# Editing a nanobody against a plant P-type ATPase A domain

The target is a protein of the P-type ATPase A domain superfamily from land plants (Embryophyta).

Target sequence: MARLAPKAKILRDGKWNEKDASMLVPGDMISIKLGDIIPADARLLDGDPLKIDQSALTGESLPVTKGPGDGVYSGSTCKQGEMEAVVLATGVHTFFGKAAHLVDSINQVGHFQKVSTKR

Starting nanobody, numbered sequentially rather than by an antibody scheme: EVQLVESGGGLVQPGGSLRLSCAASGVTGRVILYGWFRQAPGKGREFVATHFIGPSGSRTNYADSVKGRFTISRDNAGNSVYLQMNSLRAEDTAVYYCLFVFPGNDNYIDGVDYWGQGTQVTVSS

Structure prediction before any mutation:
Amino acid sequence: MARLAPKAKILRDGKWNEKDASMLVPGDMISIKLGDIIPADARLLDGDPLKIDQSALTGESLPVTKGPGDGVYSGSTCKQGEMEAVVLATGVHTFFGKAAHLVDSINQVGHFQKVSTKR
Amino acid sequence: EVQLVESGGGLVQPGGSLRLSCAASGVTGRVILYGWFRQAPGKGREFVATHFIGPSGSRTNYADSVKGRFTISRDNAGNSVYLQMNSLRAEDTAVYYCLFVFPGNDNYIDGVDYWGQGTQVTVSS
Repeated sequence: MARLAPKAKILRDGKWNEKDASMLVPGDMISIKLGDIIPADARLLDGDPLKIDQSALTGESLPVTKGPGDGVYSGSTCKQGEMEAVVLATGVHTFFGKAAHLVDSINQVGHFQKVSTKR
Repeated sequence: EVQLVESGGGLVQPGGSLRLSCAASGVTGRVILYGWFRQAPGKGREFVATHFIGPSGSRTNYADSVKGRFTISRDNAGNSVYLQMNSLRAEDTAVYYCLFVFPGNDNYIDGVDYWGQGTQVTVSS
């Protein structure tokens, strides 16, 4: 049984489609608009500048303006604007996924380091 | 320290061509995205072209206004990025900036962006 995952608007085969955010891979084009939770770490490309609320991730209370060429983090919320972006990192490879994965993988890397140690 | 220097801009007639170069120095990690953005007088910065490099493949993206006319590329060593601009139009007049993005937890998304100083492209008869 598939769990309900957040949706993302993804450009594939020249067409925009809404898909589960879990299907994103680095290099995908996504569209970010008002109300969206940013589904991946991404670099903004084309569109209207965004206002991004990062308070749930950073504690920063004021939304920040992000435009073409700026980066956005997975888990931030878009409060204004609409912009296309290219995905740079997903899941455990995102900025905040690395933090969560680091805690989890300290437990699991301990296992794997017995097998694949560089010593 | 990563430094980016754009070159190849200039004055060209409509329908003409230019090739922009972006020379990177101080690069010590692998780049995951490089691209070109531009800014015309009185306007905000605008996306032109990017190339993403990932573990399972790469992807090139162009702004609709430049598709079919501009081509982004990179030399084999990865230290220079190019923008071949063909069939230039007056609306392509802008300062062109290159961007490099590197992986890691050291603010590649938020914080230090590696941008060039820009090179002027003027398309006028």

All structures and binding effects described here are predictions from modelled interfaces, not measurements.

## Leu33Gln

Leu33, in the binder's CDR1, packs against target Leu88. The predicted effect of Leu33Gln on binding is unfavorable. Glutamine only grazes target Val86 and Leu88, and the binder loses contacts from Phe47 to target Asp46 and from Thr50 to target Leu45. A polar amide probably suits this nonpolar strand surface poorly.

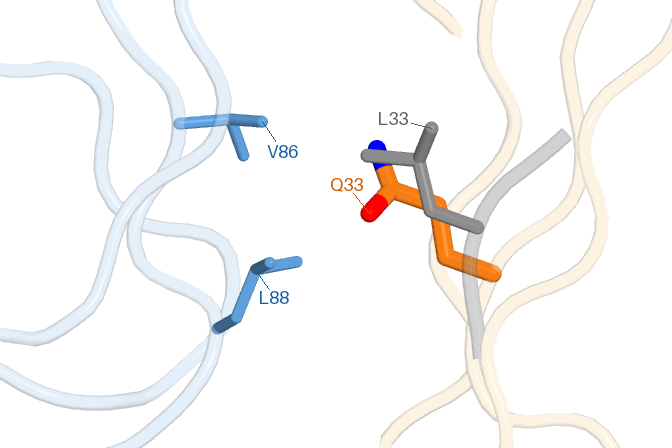
Leu33Gln near target Val86 and Leu88, with the old side chain in gray, the new one in orange and target residues in blue. These views use one predicted model apiece and draw its polar contacts as dashes; the text goes by what most predictions agree on, which may be fewer bonds.

## Leu33Val and Arg59Tyr

This step shortens binder Leu33 and replaces CDR2 Arg59, which rests on target Met29. In the modelled complex, the variant binds far less favorably than the current lead, still the starting design. No reliable pose emerges. Valine may be too short to reach target Leu88, but the two edits cannot be separated.

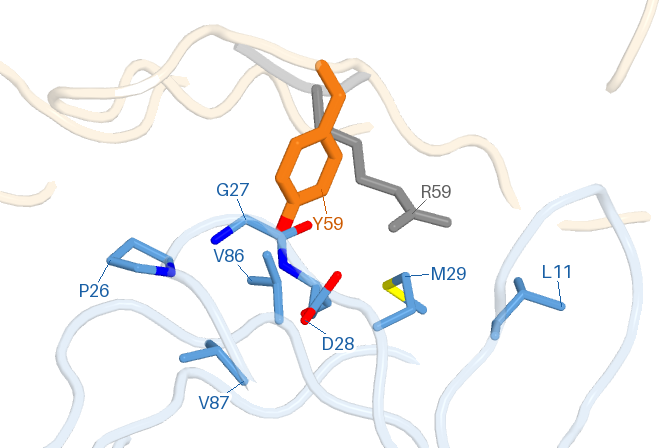
Arg59Tyr near target Gly27, Asp28 and Met29, with the variant overlaid on the earlier pose.

## Leu99Gln and Ile109Leu

Both edits lie in CDR3. Leu99 only brushes target Arg43 and Gly69, while Ile109 contacts target Asp41, Gly71, Val72, Tyr73 and Leu88. Predicted engagement of the target strengthens, and the double variant becomes the current lead.

Gln99 packs against target Arg43 and Gly69 and hydrogen-bonds to the Gly69 backbone, which leucine's side chain cannot do. Leu109 lies against target Tyr73 and Phe95. The new hydrogen bond is a plausible source of the gain, although this step isolates neither edit.

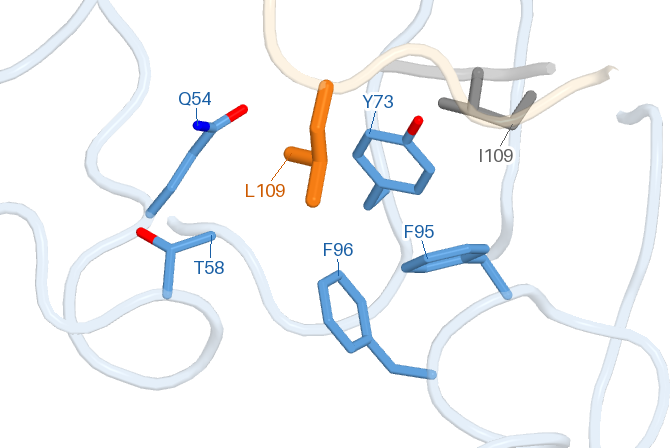
Ile109Leu near target Tyr73, Phe95 and Phe96, with the old binder overlaid on the new pose.

## Gln99Glu and Val112Asp

These edits add two acids to CDR3, replacing Gln99, with its bond to target Gly69, and Val112, which has no stable contact. If both were made, binding would probably be severely compromised.

Glu99 forms a salt bridge with target Arg43 but loses the Gly69 bond, and Asp112 finds no steady partner. The pose shifts, pulling binder Leu33, Phe37 and Phe47 off target Leu88, Pro68 and Leu45, respectively. A carboxylate cannot donate a hydrogen bond to a backbone carbonyl, which may explain part of the loss.

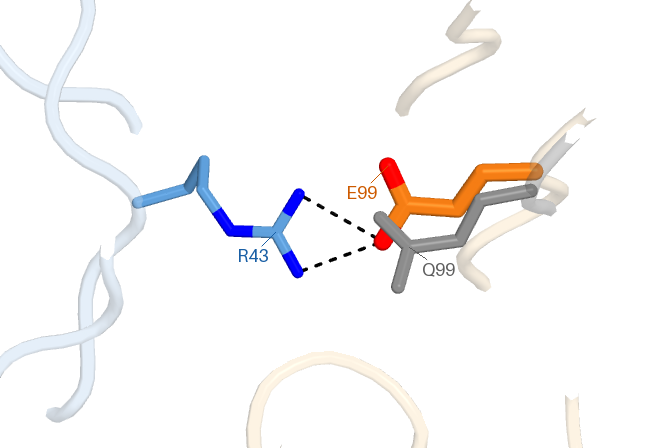
Gln99Glu beside target Arg43, with the old binder overlaid on the new pose.

## Asp110Tyr and Tyr114Leu

Neither of these CDR3 residues touches the target consistently in the current lead. The pair's computed effect on binding is strongly unfavorable, and the variant has no dependable pose. The contacts do not explain this, though either original residue might support the loop's shape.

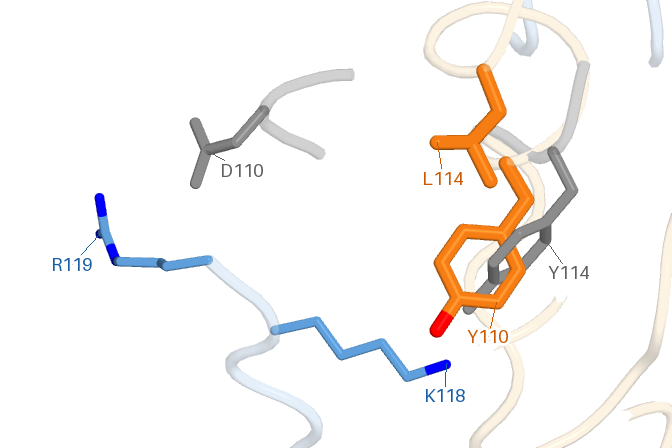
Asp110Tyr and Tyr114Leu, with target Lys118 and Arg119 drawn and the variant overlaid on the earlier pose.

## Val101Ile

CDR3 Val101 makes only glancing contact with target Arg43 and Leu88. In the model, the Val101Ile variant binds less favorably than the current lead. Isoleucine packs against target Arg43 and no losses appear elsewhere, so the contacts leave the decline unexplained.

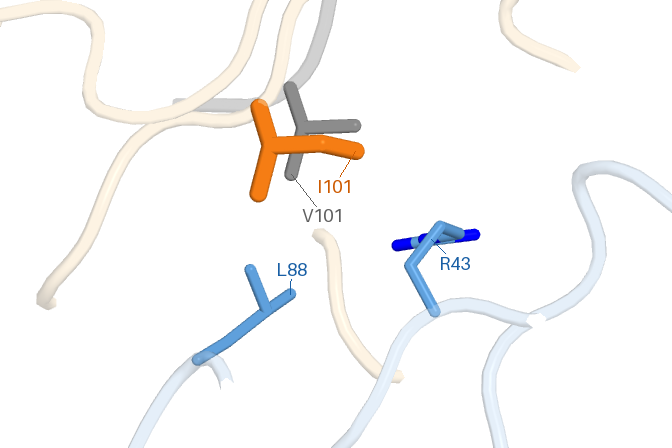
Val101Ile near target Arg43 and Leu88.

## Leu109Tyr

Binder Leu109 sits against target Tyr73 and Phe95. With Leu109Tyr, predicted engagement increases, and this variant becomes the current lead.

The pose shifts, and the Tyr109 backbone hydrogen-bonds to that of target His93. Binder Tyr108 gains packing with target His93 and Lys98, and binder Asp113 with target Arg43. Binder Leu33 leaves target Leu88, and binder Arg59 loses a salt bridge to target Asp28. Because the new bond uses main-chain atoms, tyrosine probably helps by reseating CDR3.

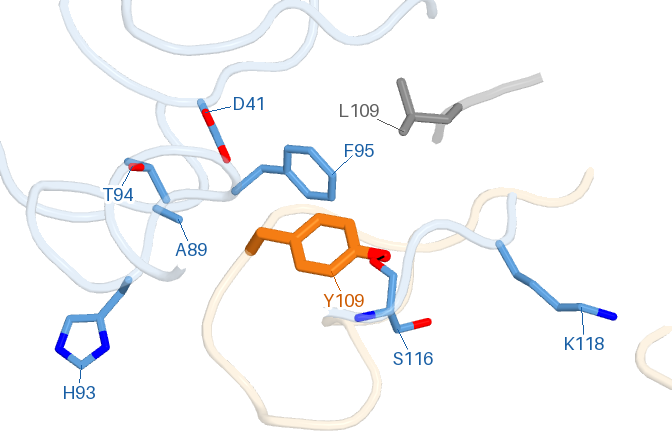
Leu109Tyr near target His93, Thr94 and Phe95, with the old binder overlaid on the new pose.

## Leu33Gln with Tyr109 in place

Binder Leu33 now contacts target Arg43 and Val86. Changing it to glutamine would probably weaken binding sharply. Gln33 skims target Arg43, Val86 and Leu88, the pose moves, and binder Ile32 loses target Leu88. In both backgrounds, this site appears to prefer leucine's nonpolar packing.

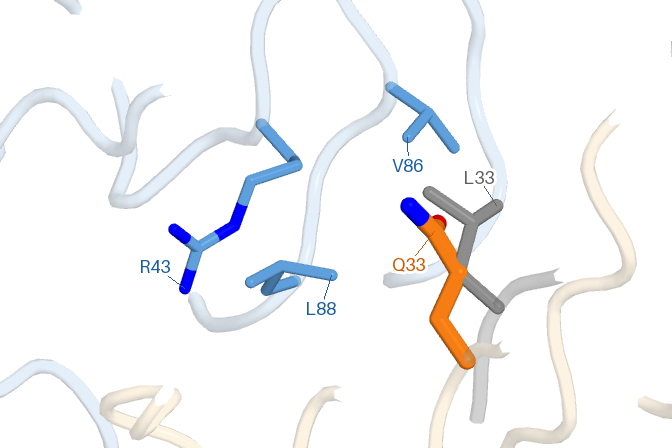
Leu33Gln near target Arg43, Val86 and Leu88.

## Arg59Glu

Binder Arg59 hydrogen-bonds to the backbone of target Gly27 and packs against target Met29. The predicted effect of Arg59Glu is about neutral, and the current lead is retained. Glu59 keeps just a faint contact with target Gly27, which suggests that arginine's contacts add little net benefit.

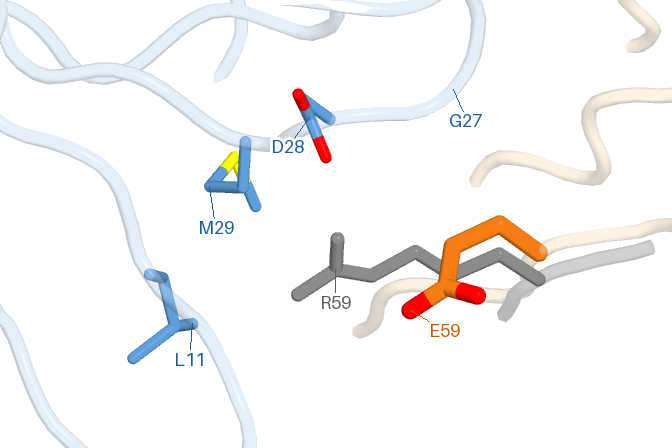
Arg59Glu near target Gly27, Asp28 and Met29.

## Phe52Thr

Phe52, in CDR2, covers target Pro26, Gly27, Val86 and Leu88. The Phe52Thr variant is computed to bind much less favorably than the current lead. It has no well-defined pose, probably because a small, polar side chain cannot cover this broad nonpolar patch.

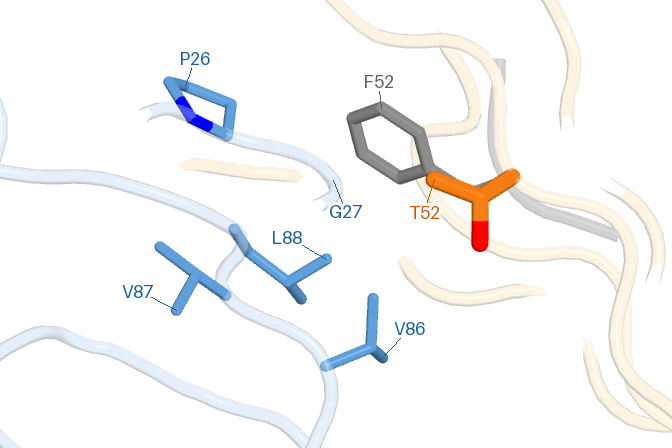
Phe52Thr near target Pro26, Gly27, Val86 and Leu88, with the variant overlaid on the earlier pose.

## Phe52Leu and Gly111Ala

Here leucine replaces the same ring, and alanine replaces CDR3 Gly111, which has no steady contact. Modelled engagement wanes.

Leu52 retains target Gly27 and Val86 but not Pro26 or Leu88, while Ala111 grazes target Arg43, Tyr73 and Leu88. The pose shifts, and binder Tyr108 and Tyr109 both release target His93. Leucine may be only a partial substitute for the ring, although alanine could also disturb CDR3.

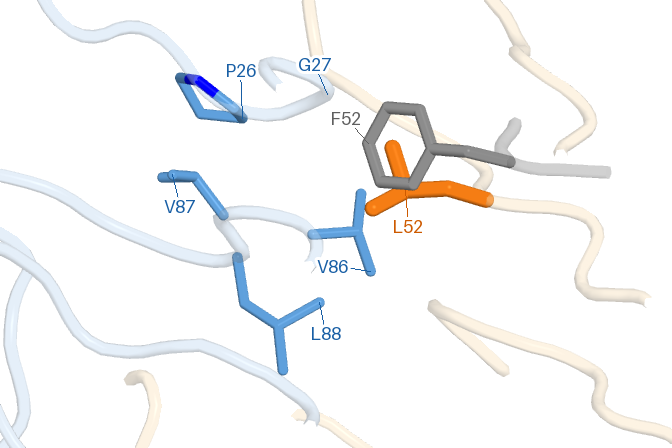
Phe52Leu near target Pro26, Gly27, Val86 and Leu88.

## Phe52Lys

This edit exchanges the binder's ring over target Pro26, Gly27, Val86 and Leu88 for a flexible, charged chain. Binding would probably be greatly impaired. No credible pose is found, consistent with the cost of losing aromatic packing and placing a charge on a nonpolar surface.

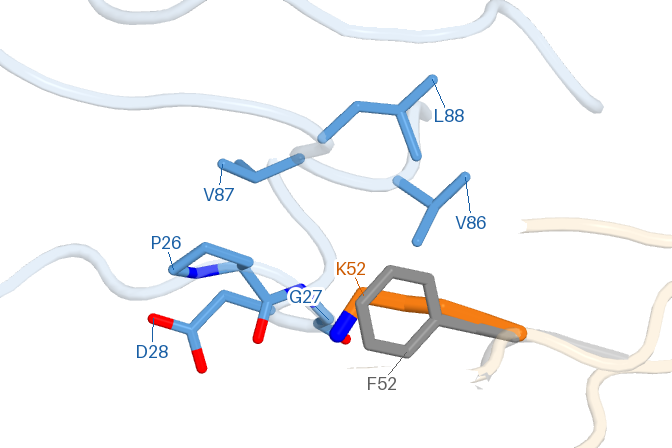
Phe52Lys near target Pro26, Asp28, Val86 and Leu88, with the variant overlaid on the earlier pose.

## Arg59Glu and Gln99Leu

Binder Arg59 and Gln99 hydrogen-bond to the backbones of target Gly27 and Gly69, respectively. The predicted effect of replacing both is highly unfavorable, with no trustworthy pose. Since Arg59Glu alone is about neutral, Gln99Leu is the likelier cause, though the edits may interact.

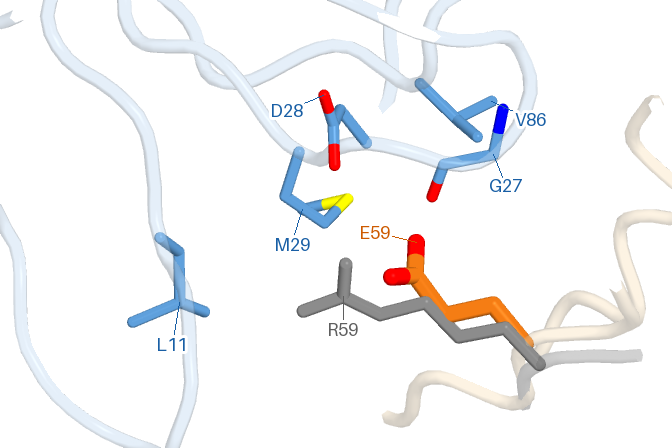
Arg59Glu near target Gly27, Asp28 and Met29, with the variant overlaid on the earlier pose.

## Tyr108Arg

CDR3 Tyr108 lies against target Val92, His93 and Lys98. In the modelled complex, Tyr108Arg binds less favorably than the current lead. Arginine makes no lasting contact, and binder Tyr109 loses its bond to target His93, although binder Asp110 gains packing with target Tyr73. The ring probably holds the loop in place, whereas arginine may be repelled by target Lys98.

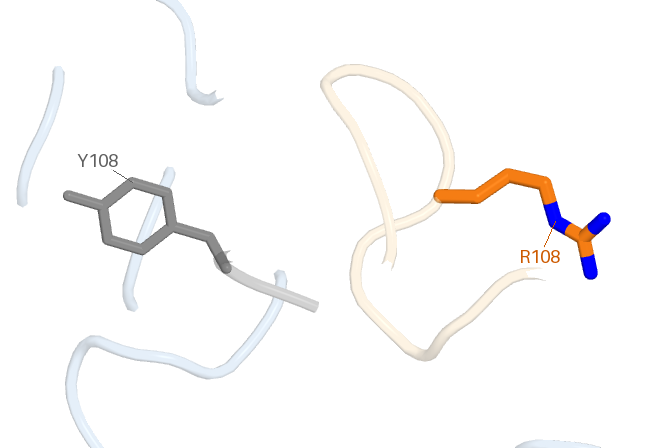
Tyr108Arg, with the old binder overlaid on the new pose and no target residue close enough to draw.

## Gln99Leu and Gly111Ala

This step replaces binder Gln99, bonded to target Gly69, and Gly111, which lacks a stable contact. Predicted engagement falls steeply.

Leu99 scarcely reaches target Gly69, and Ala111 has no steady partner. Binder Ile32 loses target Leu88, and binder Tyr108 loses target His93 and Lys98. The result again points to the value of glutamine's hydrogen bond, but alanine may share responsibility.

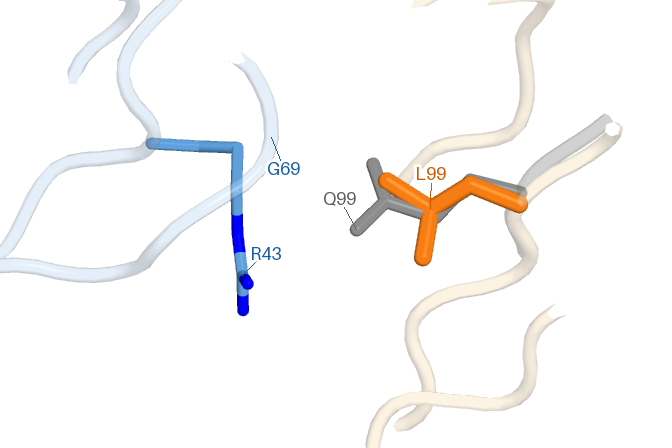
Gln99Leu near target Arg43 and Gly69.

## The final design

The best design carries Leu99Gln and Ile109Tyr, the latter reached by way of leucine. It is predicted to bind far better than the starting nanobody, with a confidently modelled interface.

Final sequence: EVQLVESGGGLVQPGGSLRLSCAASGVTGRVILYGWFRQAPGKGREFVATHFIGPSGSRTNYADSVKGRFTISRDNAGNSVYLQMNSLRAEDTAVYYCQFVFPGNDNYYDGVDYWGQGTQVTVSS

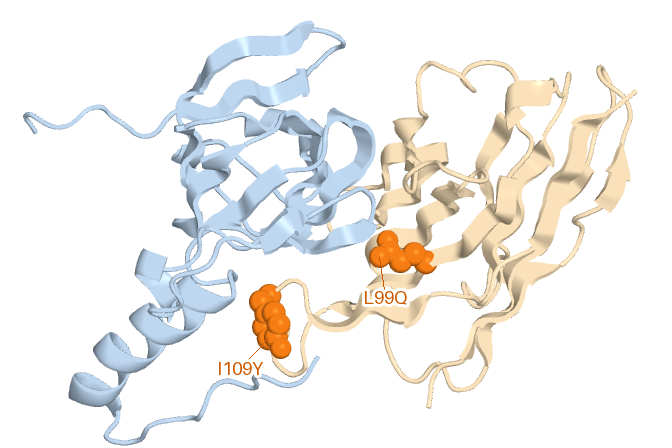
The final complex, with the target in pale blue, the binder in pale orange and side chains that differ from the start as orange spheres.

## What this target wants from a binder

The predictions favor nonpolar coverage of target Pro26, Gly27, Val86 and Leu88, with phenylalanine at binder position 52 and leucine at 33. In CDR3, they favor glutamine at 99 to bond with the target Gly69 backbone, and tyrosines at 108 and 109 to seat the loop against target His93. Valine is preferred to isoleucine at 101, while position 59 tolerates arginine or glutamate.

Several other contacts are present but untested by edits. Binder Asp106, Asp113 and Arg45 form salt bridges with target Lys98, Arg43 and Asp70, respectively. Framework Phe37, Phe47 and Trp115 pack around target Leu45, Pro68 and Gly69.

The predictions disfavor glutamine at 33, small polar or charged side chains at 52, and arginine at 108. They also advise caution at binder positions 110, 111, 112 and 114: although these lack steady contacts, every variant that alters them, always with a second edit, is predicted to bind less well.